User: The target is a bacterial hemerythrin-like domain-containing protein, with this sequence: MAIVAWNEAFVTGVVTIDQQHRQLFDILNRLHDKSLNAHSDRTDLQASLDRLDQYARFHFTEEERLMEAGRYPDLELHRQSHERFRQKLAELKQLAEEGDLREAFAASLSFLLEFLVRHVQQEDRLYVPWVGRG

The starting design is a 69-residue minibinder: SKEKRNDKKMTKIYLKAVDIAEKYSEEEYEELSKEVVEEVVSEDGEKDEELLNLALGVAPLLGQLLFNQ

Folding the sequences together gives this model.
């Protein structure tokens, strides 16, 4: 059972994007489970961040493709948000390698929760009216 | 930078919320987490409405993670 469950606050109505956002919930819930496990180590955190990186590469490419095809006027602002995500992810990977492990898990989980609120719930809804127009 | 300072504040809020969840009930968490958010966001004497609103949005989701175990 998912600890943070998919709900109406995260639905965009674009089926493929909603499916991809559900994958983010899986990554979040698994990272949370690892953070509670006394045997988790740097390799476990690094694997979660690598999966997040692979997810983001695929997901952001799909979002930007849809926004470009639909001529979403704020595409460049949205791309900047995706670039900021990648920069912060790189910082988290460095912290996971070199920093305090408890802090690295906390920073990673905090970042994902922030991303759900700021990006998924708010920013990703803005391009929906443009999807399928072009 | 301000962005790095805000990242550290969010991590601090996360860690304090974990401490609250270990000691208090889910009902008590709701109020105590709001107090922590307000205290940490304003630590440097700054009023950052965007950070405050973000942290107030995160705290309930974090509660779901902490109390559904």
């Amino acid at each position: 059972m998912a600890i943070v469950a998919w709900n109406e606050a995260f639905v965009t109505g674009v089926v493929t994007i909603d499916q991809q956002h559900r994958q983010l919930f899986d990554i979040l819930n698994r990272l949370h489970d690892k953070s509670l496990n006394a045997h988790s180590d740097r390799t476990d955190l690094q694997a979660s961040l690598d999966r997040l990186d692979q997810y983001a590469r695929f997901h952001f490419t799909e979002e930007e493709r849809l926004m470009e095809a639909g001529r979403y006027p704020d595409l460049e602002l949205h791309r900047q948000s995706h670039e900021r995500f990648r920069q912060k992810l790189a910082e988290l990977k460095q912290l996971a390698e070199e920093g305090d492990l408890r802090e690295a898990f906390a920073a990673s989980l905090s970042f994902l929760l922030e991303f759900l609120v700021r990006h998924v719930q708010q920013e990703d809804r803005l391009y929906v009216p443009w999807v399928g127009r072009g | 930078s301000k962005e790095k300072r805000n990242d550290k504040k969010m991590t601090k809020i996360y860690l304090k919320a974990v401490d609250i969840a270990e000691k208090y009930s889910e009902e008590e968490y709701e109020e105590l987490s709001k107090e922590v958010v307000e205290e940490v966001v304003s630590e440097d004497g700054e009023k950052d409405e965007e950070l405050l609103n973000l942290a107030l949005g995160v705290a309930p989701l974090l509660g779901q993670l902490l109390f559904n175990q």

How does it sit on the target?

Reply: All structures and binding outcomes here are computed, not measured. The binder's helix 1 lies along the target's A106 to E114, with salt bridges from E3 and D7 to target K88. Helix 3 lays L54, V58, L61, L62 and L65 across a largely hydrophobic surface that includes the target's V4, F10, L113 and V117.

User: The first step is T11I+D19E. Binder T11 rests on target A106 and A107, while D19 grazes target R102. True or false: this variant binds less tightly than the start.

Reply: False; it is predicted to bind more tightly and becomes the parent, the design that further changes build on. I11 rests on target A107, and E19 has no lasting contact. A nonpolar side chain plausibly suits alanine better, though this step cannot separate the two changes.

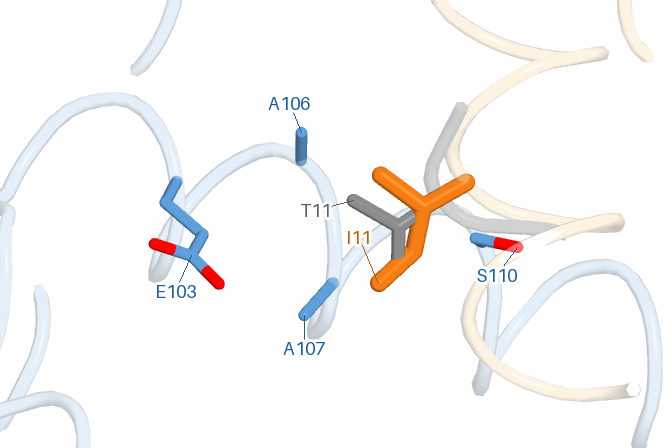
T11I beside target E103, A106, A107 and S110, with the old side chain gray, the new one orange and target residues blue. Throughout, dashed lines are the polar contacts of just the one model drawn; the text goes by what most predictions agree on, which may be fewer bonds.

User: Binder A59, in helix 3, has no stable contact with the target. Does A59I strengthen binding?

Reply: Yes, predicted binding strengthens, and the change is kept. I59 makes no stable contact either. Binder Q64 gains a hydrogen bond to the target's A5 backbone while V58 leaves target V117, so the effect may be indirect.

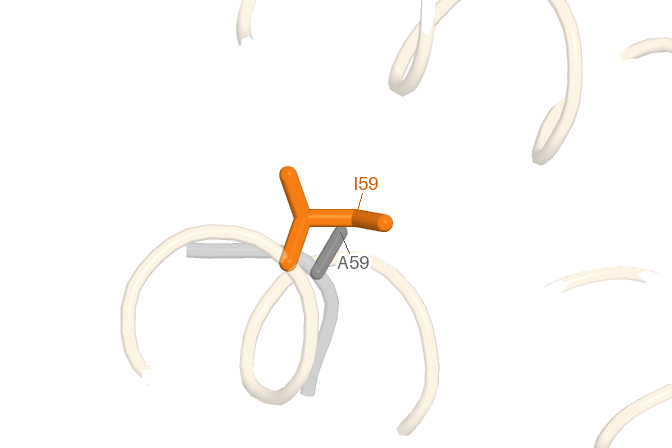
A59I, with no target residue near enough to draw.

User: Binder Y14 lies against target A106, L109 and L113, and L61 against target F10 and L116. Is Y14K+L61F expected to keep, gain or lose binding?

Reply: It is likely to lose a great deal, so the parent stays. The binder adopts a different pose, with K14 hydrogen-bonding to target S110 and forming a salt bridge with E114, and F61 on target V117. These contacts apparently cannot replace the original hydrophobic packing, but either change could be responsible.

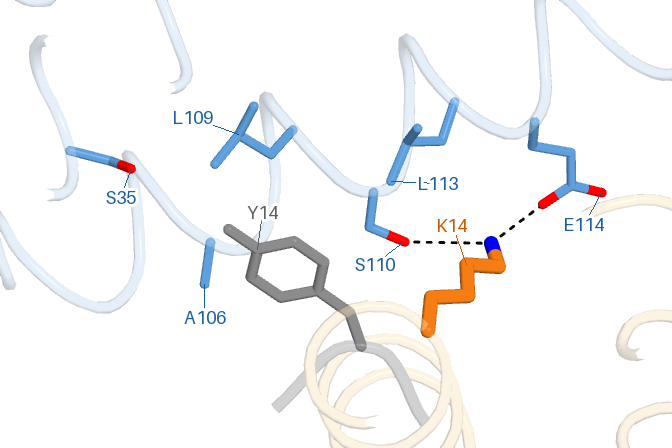
Y14K with target S35, A106, L109, S110, L113 and E114.

User: Binder A21, in helix 1, does not engage the target. Does A21G favour binding or disfavour it?

Reply: The prediction favours it, and G21 joins the parent. It stays off the target too, so the contacts leave the gain unexplained.

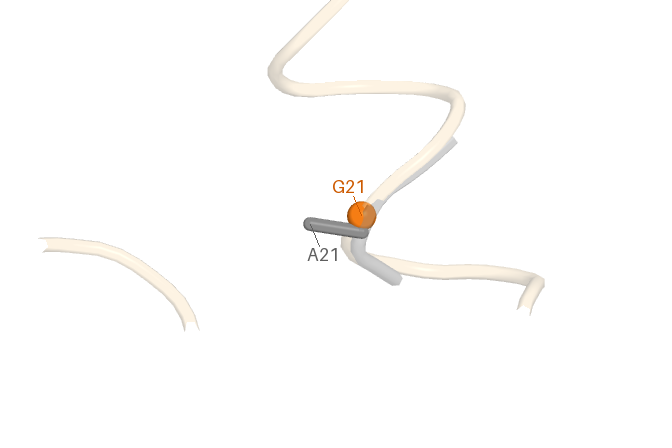
A21G, with no target residue within drawing range.

User: Neither S42 in the binder's helix 2 nor L51 in helix 3 holds a target contact. How does S42N+L51F fare against the parent?

Reply: It fares better in the model, and both changes carry forward. Neither new residue settles on the target, and binder V58 loses contact with target E114. Nothing here shows which change helps, or why.

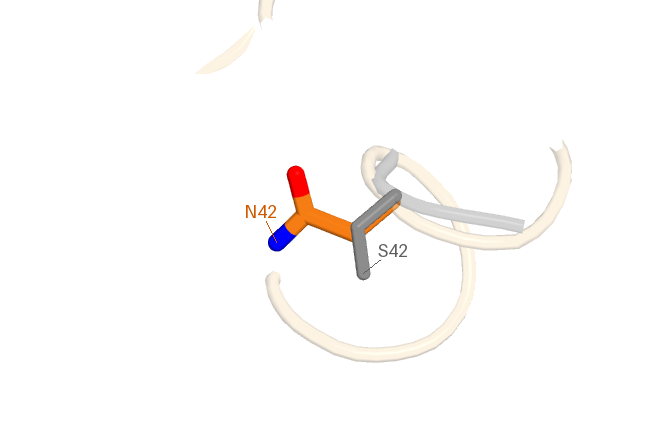
S42N, with no target residue close enough to show.

User: Binder L65 nestles among target V4, L28, N29 and H32, and L66 brushes H32. True or false: L65F+L66E binds less tightly than the parent.

Reply: True, predicted binding is far weaker, and the pair is dropped. Neither F65 nor E66 keeps a target contact, and binder L61 comes off target L113. The ring may fit poorly where leucine sat, though the new charge could also contribute.

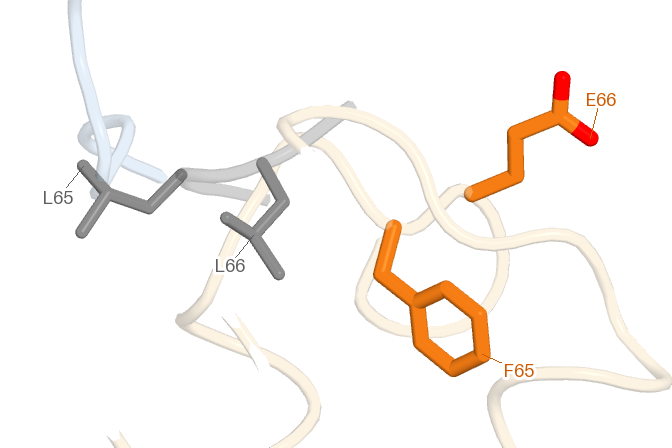
L65F+L66E, with the old binder laid onto the new pose and no target residue near enough to draw.

User: In the current parent, Y14 covers target A106, L109, S110 and L113. Does Y14N strengthen binding?

Reply: No, computed binding gets much weaker, so Y14 stays. The pose shifts, and N14 hydrogen-bonds to target S110 and E114 but misses the leucines. This single change suggests that the ring's broad nonpolar surface matters more than added hydrogen bonds.

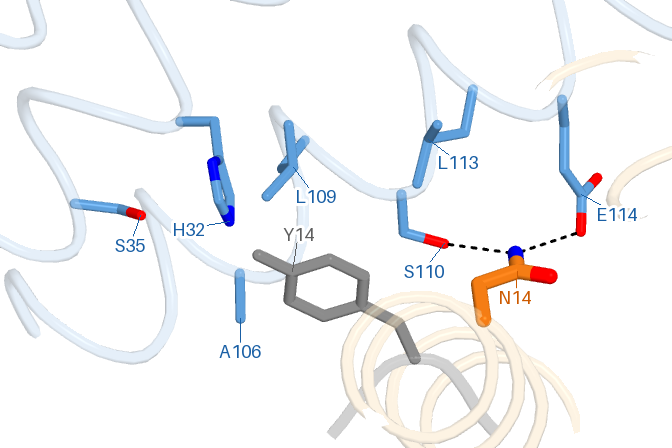
Y14N with target H32, S35, A106, L109, S110, L113 and E114.

User: Binder I11 touches target A107, and L62 touches target L113. Should I11P+L62H keep, gain or lose binding?

Reply: A large loss is expected, and neither change is kept. P11 meets target A106 and A107, and H62 still meets L113, but binder L65 loses target L28. Proline may distort helix 1, and histidine is a polar partner for leucine; their effects cannot be separated here.

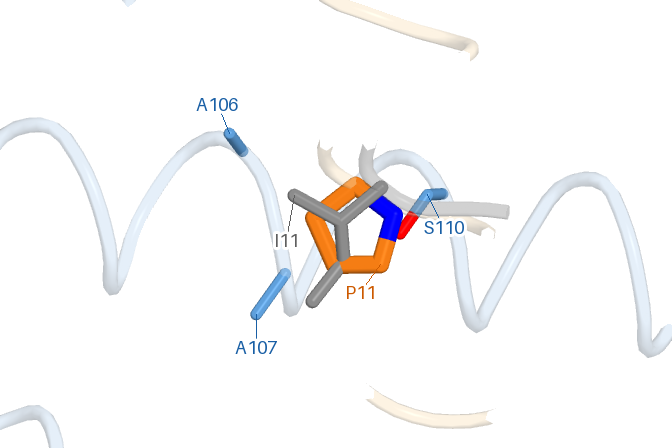
I11P with target A106, A107 and S110.

User: Binder V58 also sits against target L113. Does V58E favour binding or disfavour it?

Reply: The prediction strongly disfavours it, so V58 remains. No reliable pose emerges, leaving the new contacts unknown. Burying a negative charge against leucine, near the target's acidic E114, is probably costly.

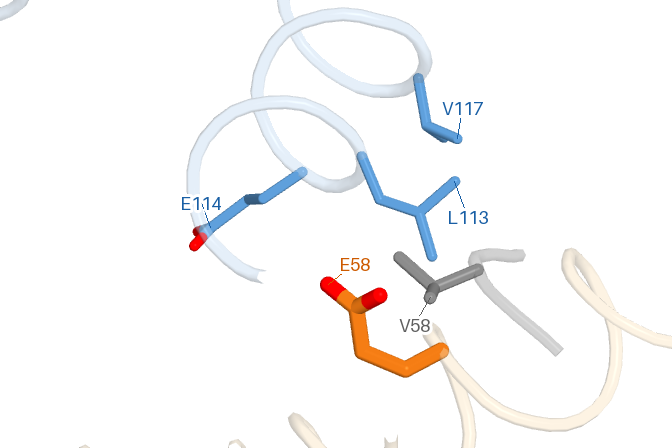
V58E with target L113, E114 and V117.

User: Binder K4 forms a salt bridge with target E91. How does K4N fare?

Reply: About equally in the model, and the parent is unchanged. N4 loses the bridge and finds no other partner. That charge pair seems to add little, as is common for solvent-exposed salt bridges.

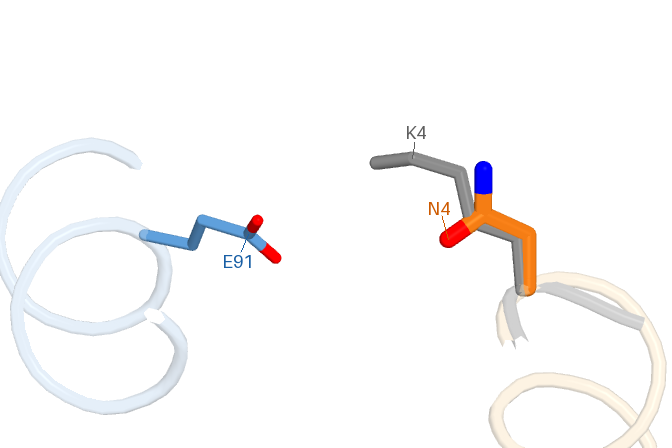
K4N with target E91.

User: Back to binder L65, among target V4, L28, N29 and H32. True or false: L65Y binds less tightly than the parent.

Reply: True, it is predicted to bind far less tightly, and L65 stays. Y65 touches target L28, N29 and L113 but gives up V4 and H32. Together with the phenylalanine variant, this suggests a site that suits branched leucine better than a bulky, flat ring.

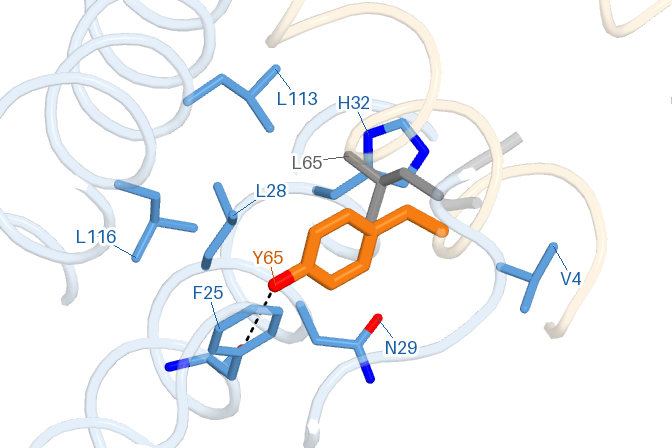
L65Y with target V4, F25, L28, N29, H32, L113 and L116.

User: Binder E3 only skims target R84, while Y14 spans target A106, L109, S110 and L113. Does E3F+Y14R strengthen binding?

Reply: No, modelled binding falls sharply, and both are discarded. F3 has no lasting contact, R14 retains only target L109, and binder L62 loses target L113. The result fits the other replacements of Y14, although E3F may share the blame.

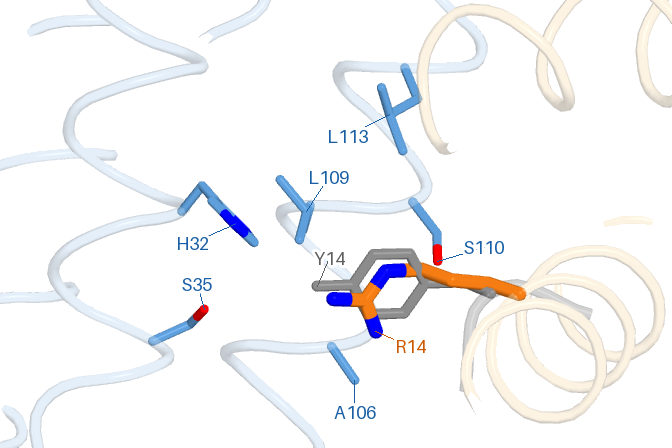
Y14R with target H32, S35, A106, L109, S110 and L113.

User: Binder M10 leans on target E114. Is M10G expected to keep, gain or lose binding?

Reply: It is likely to keep it, and without a gain the parent retains M10. G10 makes a backbone hydrogen bond to target S110, while binder V58 picks up E114. The methionine side chain appears dispensable.

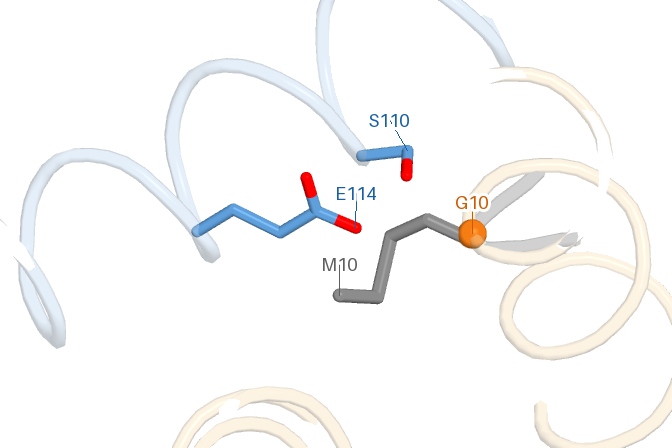
M10G with target S110 and E114.

User: Binder L61 contacts target F10, L113 and L116. Does L61A favour binding or disfavour it?

Reply: The prediction disfavours it, so L61 is retained. A61 only grazes target V4, L113 and L116. Alanine is probably too short to fill this hydrophobic hollow.

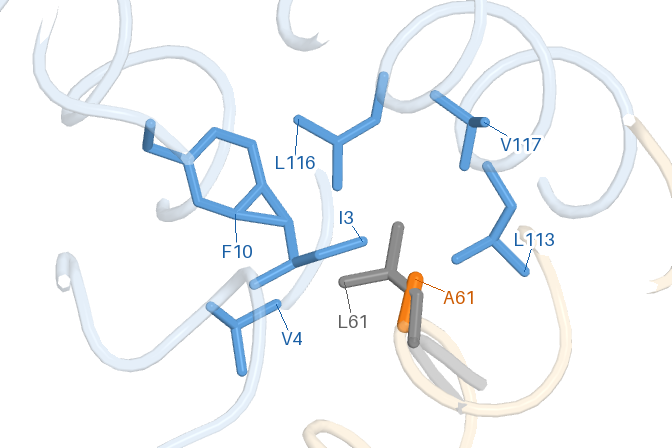
L61A with target I3, V4, F10, L113, L116 and V117.

User: How does L62Y fare, given that binder L62 rests on target L113?

Reply: Far worse in the model, and the parent stands. Y62 still touches L113, but binder L65 loses target L28 and N29. As in the histidine variant, a ring here may disturb the neighbouring leucine's fit.

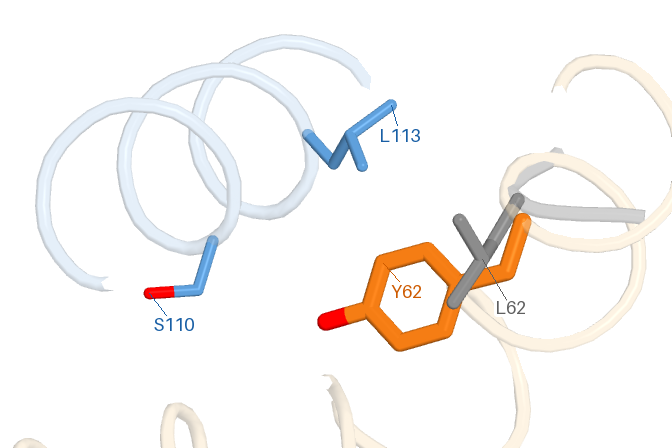
L62Y with target S110 and L113.

User: I11T restores the starting residue where binder I11 meets target A107. True or false: it binds less tightly than the parent.

Reply: True, predicted binding is weaker, so I11 stays. T11 touches target A106 and A107 and hydrogen-bonds to S110, but binder L61 loses target L113 and L65 loses N29. Tested alone, isoleucine beats threonine, perhaps because it seats the whole binder better.

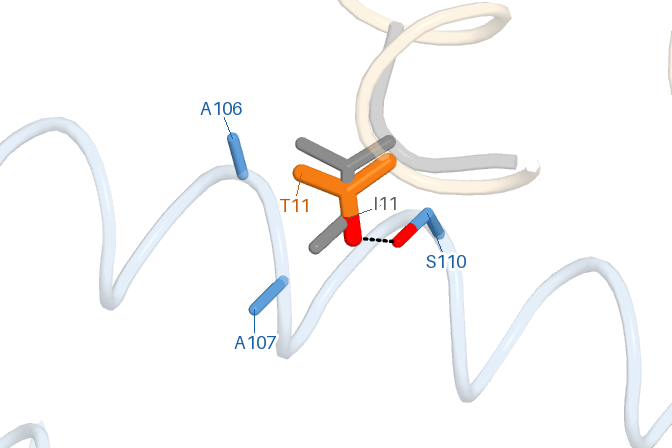
I11T with target A106, A107 and S110.

User: Which design is best overall?

Reply: The one carrying T11I+D19E+A21G+S42N+L51F+A59I. Its modelled interface is confident, and it is predicted to bind far better than the start. Its sequence is: SKEKRNDKKMIKIYLKAVEIGEKYSEEEYEELSKEVVEEVVNEDGEKDEEFLNLALGVIPLLGQLLFNQ

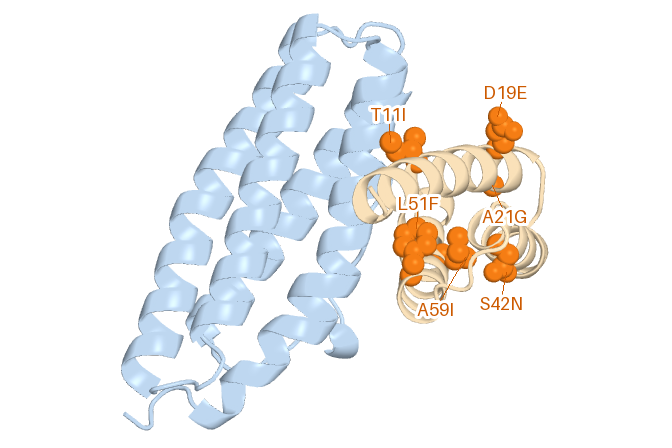
The whole final complex, with the target pale blue, the binder pale orange and side chains that differ from the start as orange spheres.

User: What does this target want from a binder?

Reply: The predictions favour close hydrophobic packing around the target's L113. On binder helix 1, that means tyrosine at 14 across target A106, L109, S110 and L113, and isoleucine at 11 against A107. On helix 3, they favour branched aliphatic side chains: V58 and L62 on target L113, L61 reaching F10 and L116, and L65 among V4, L28, N29 and H32.

Binder K4 and M10 look replaceable, and the gains from changes outside the interface have no clear explanation. The predictions argue against small polar or charged residues at binder position 14, an acid at 58, shrinking 61 to alanine, and rings at 62 or 65. In these models, new hydrogen bonds and salt bridges do not make up for lost hydrophobic fit.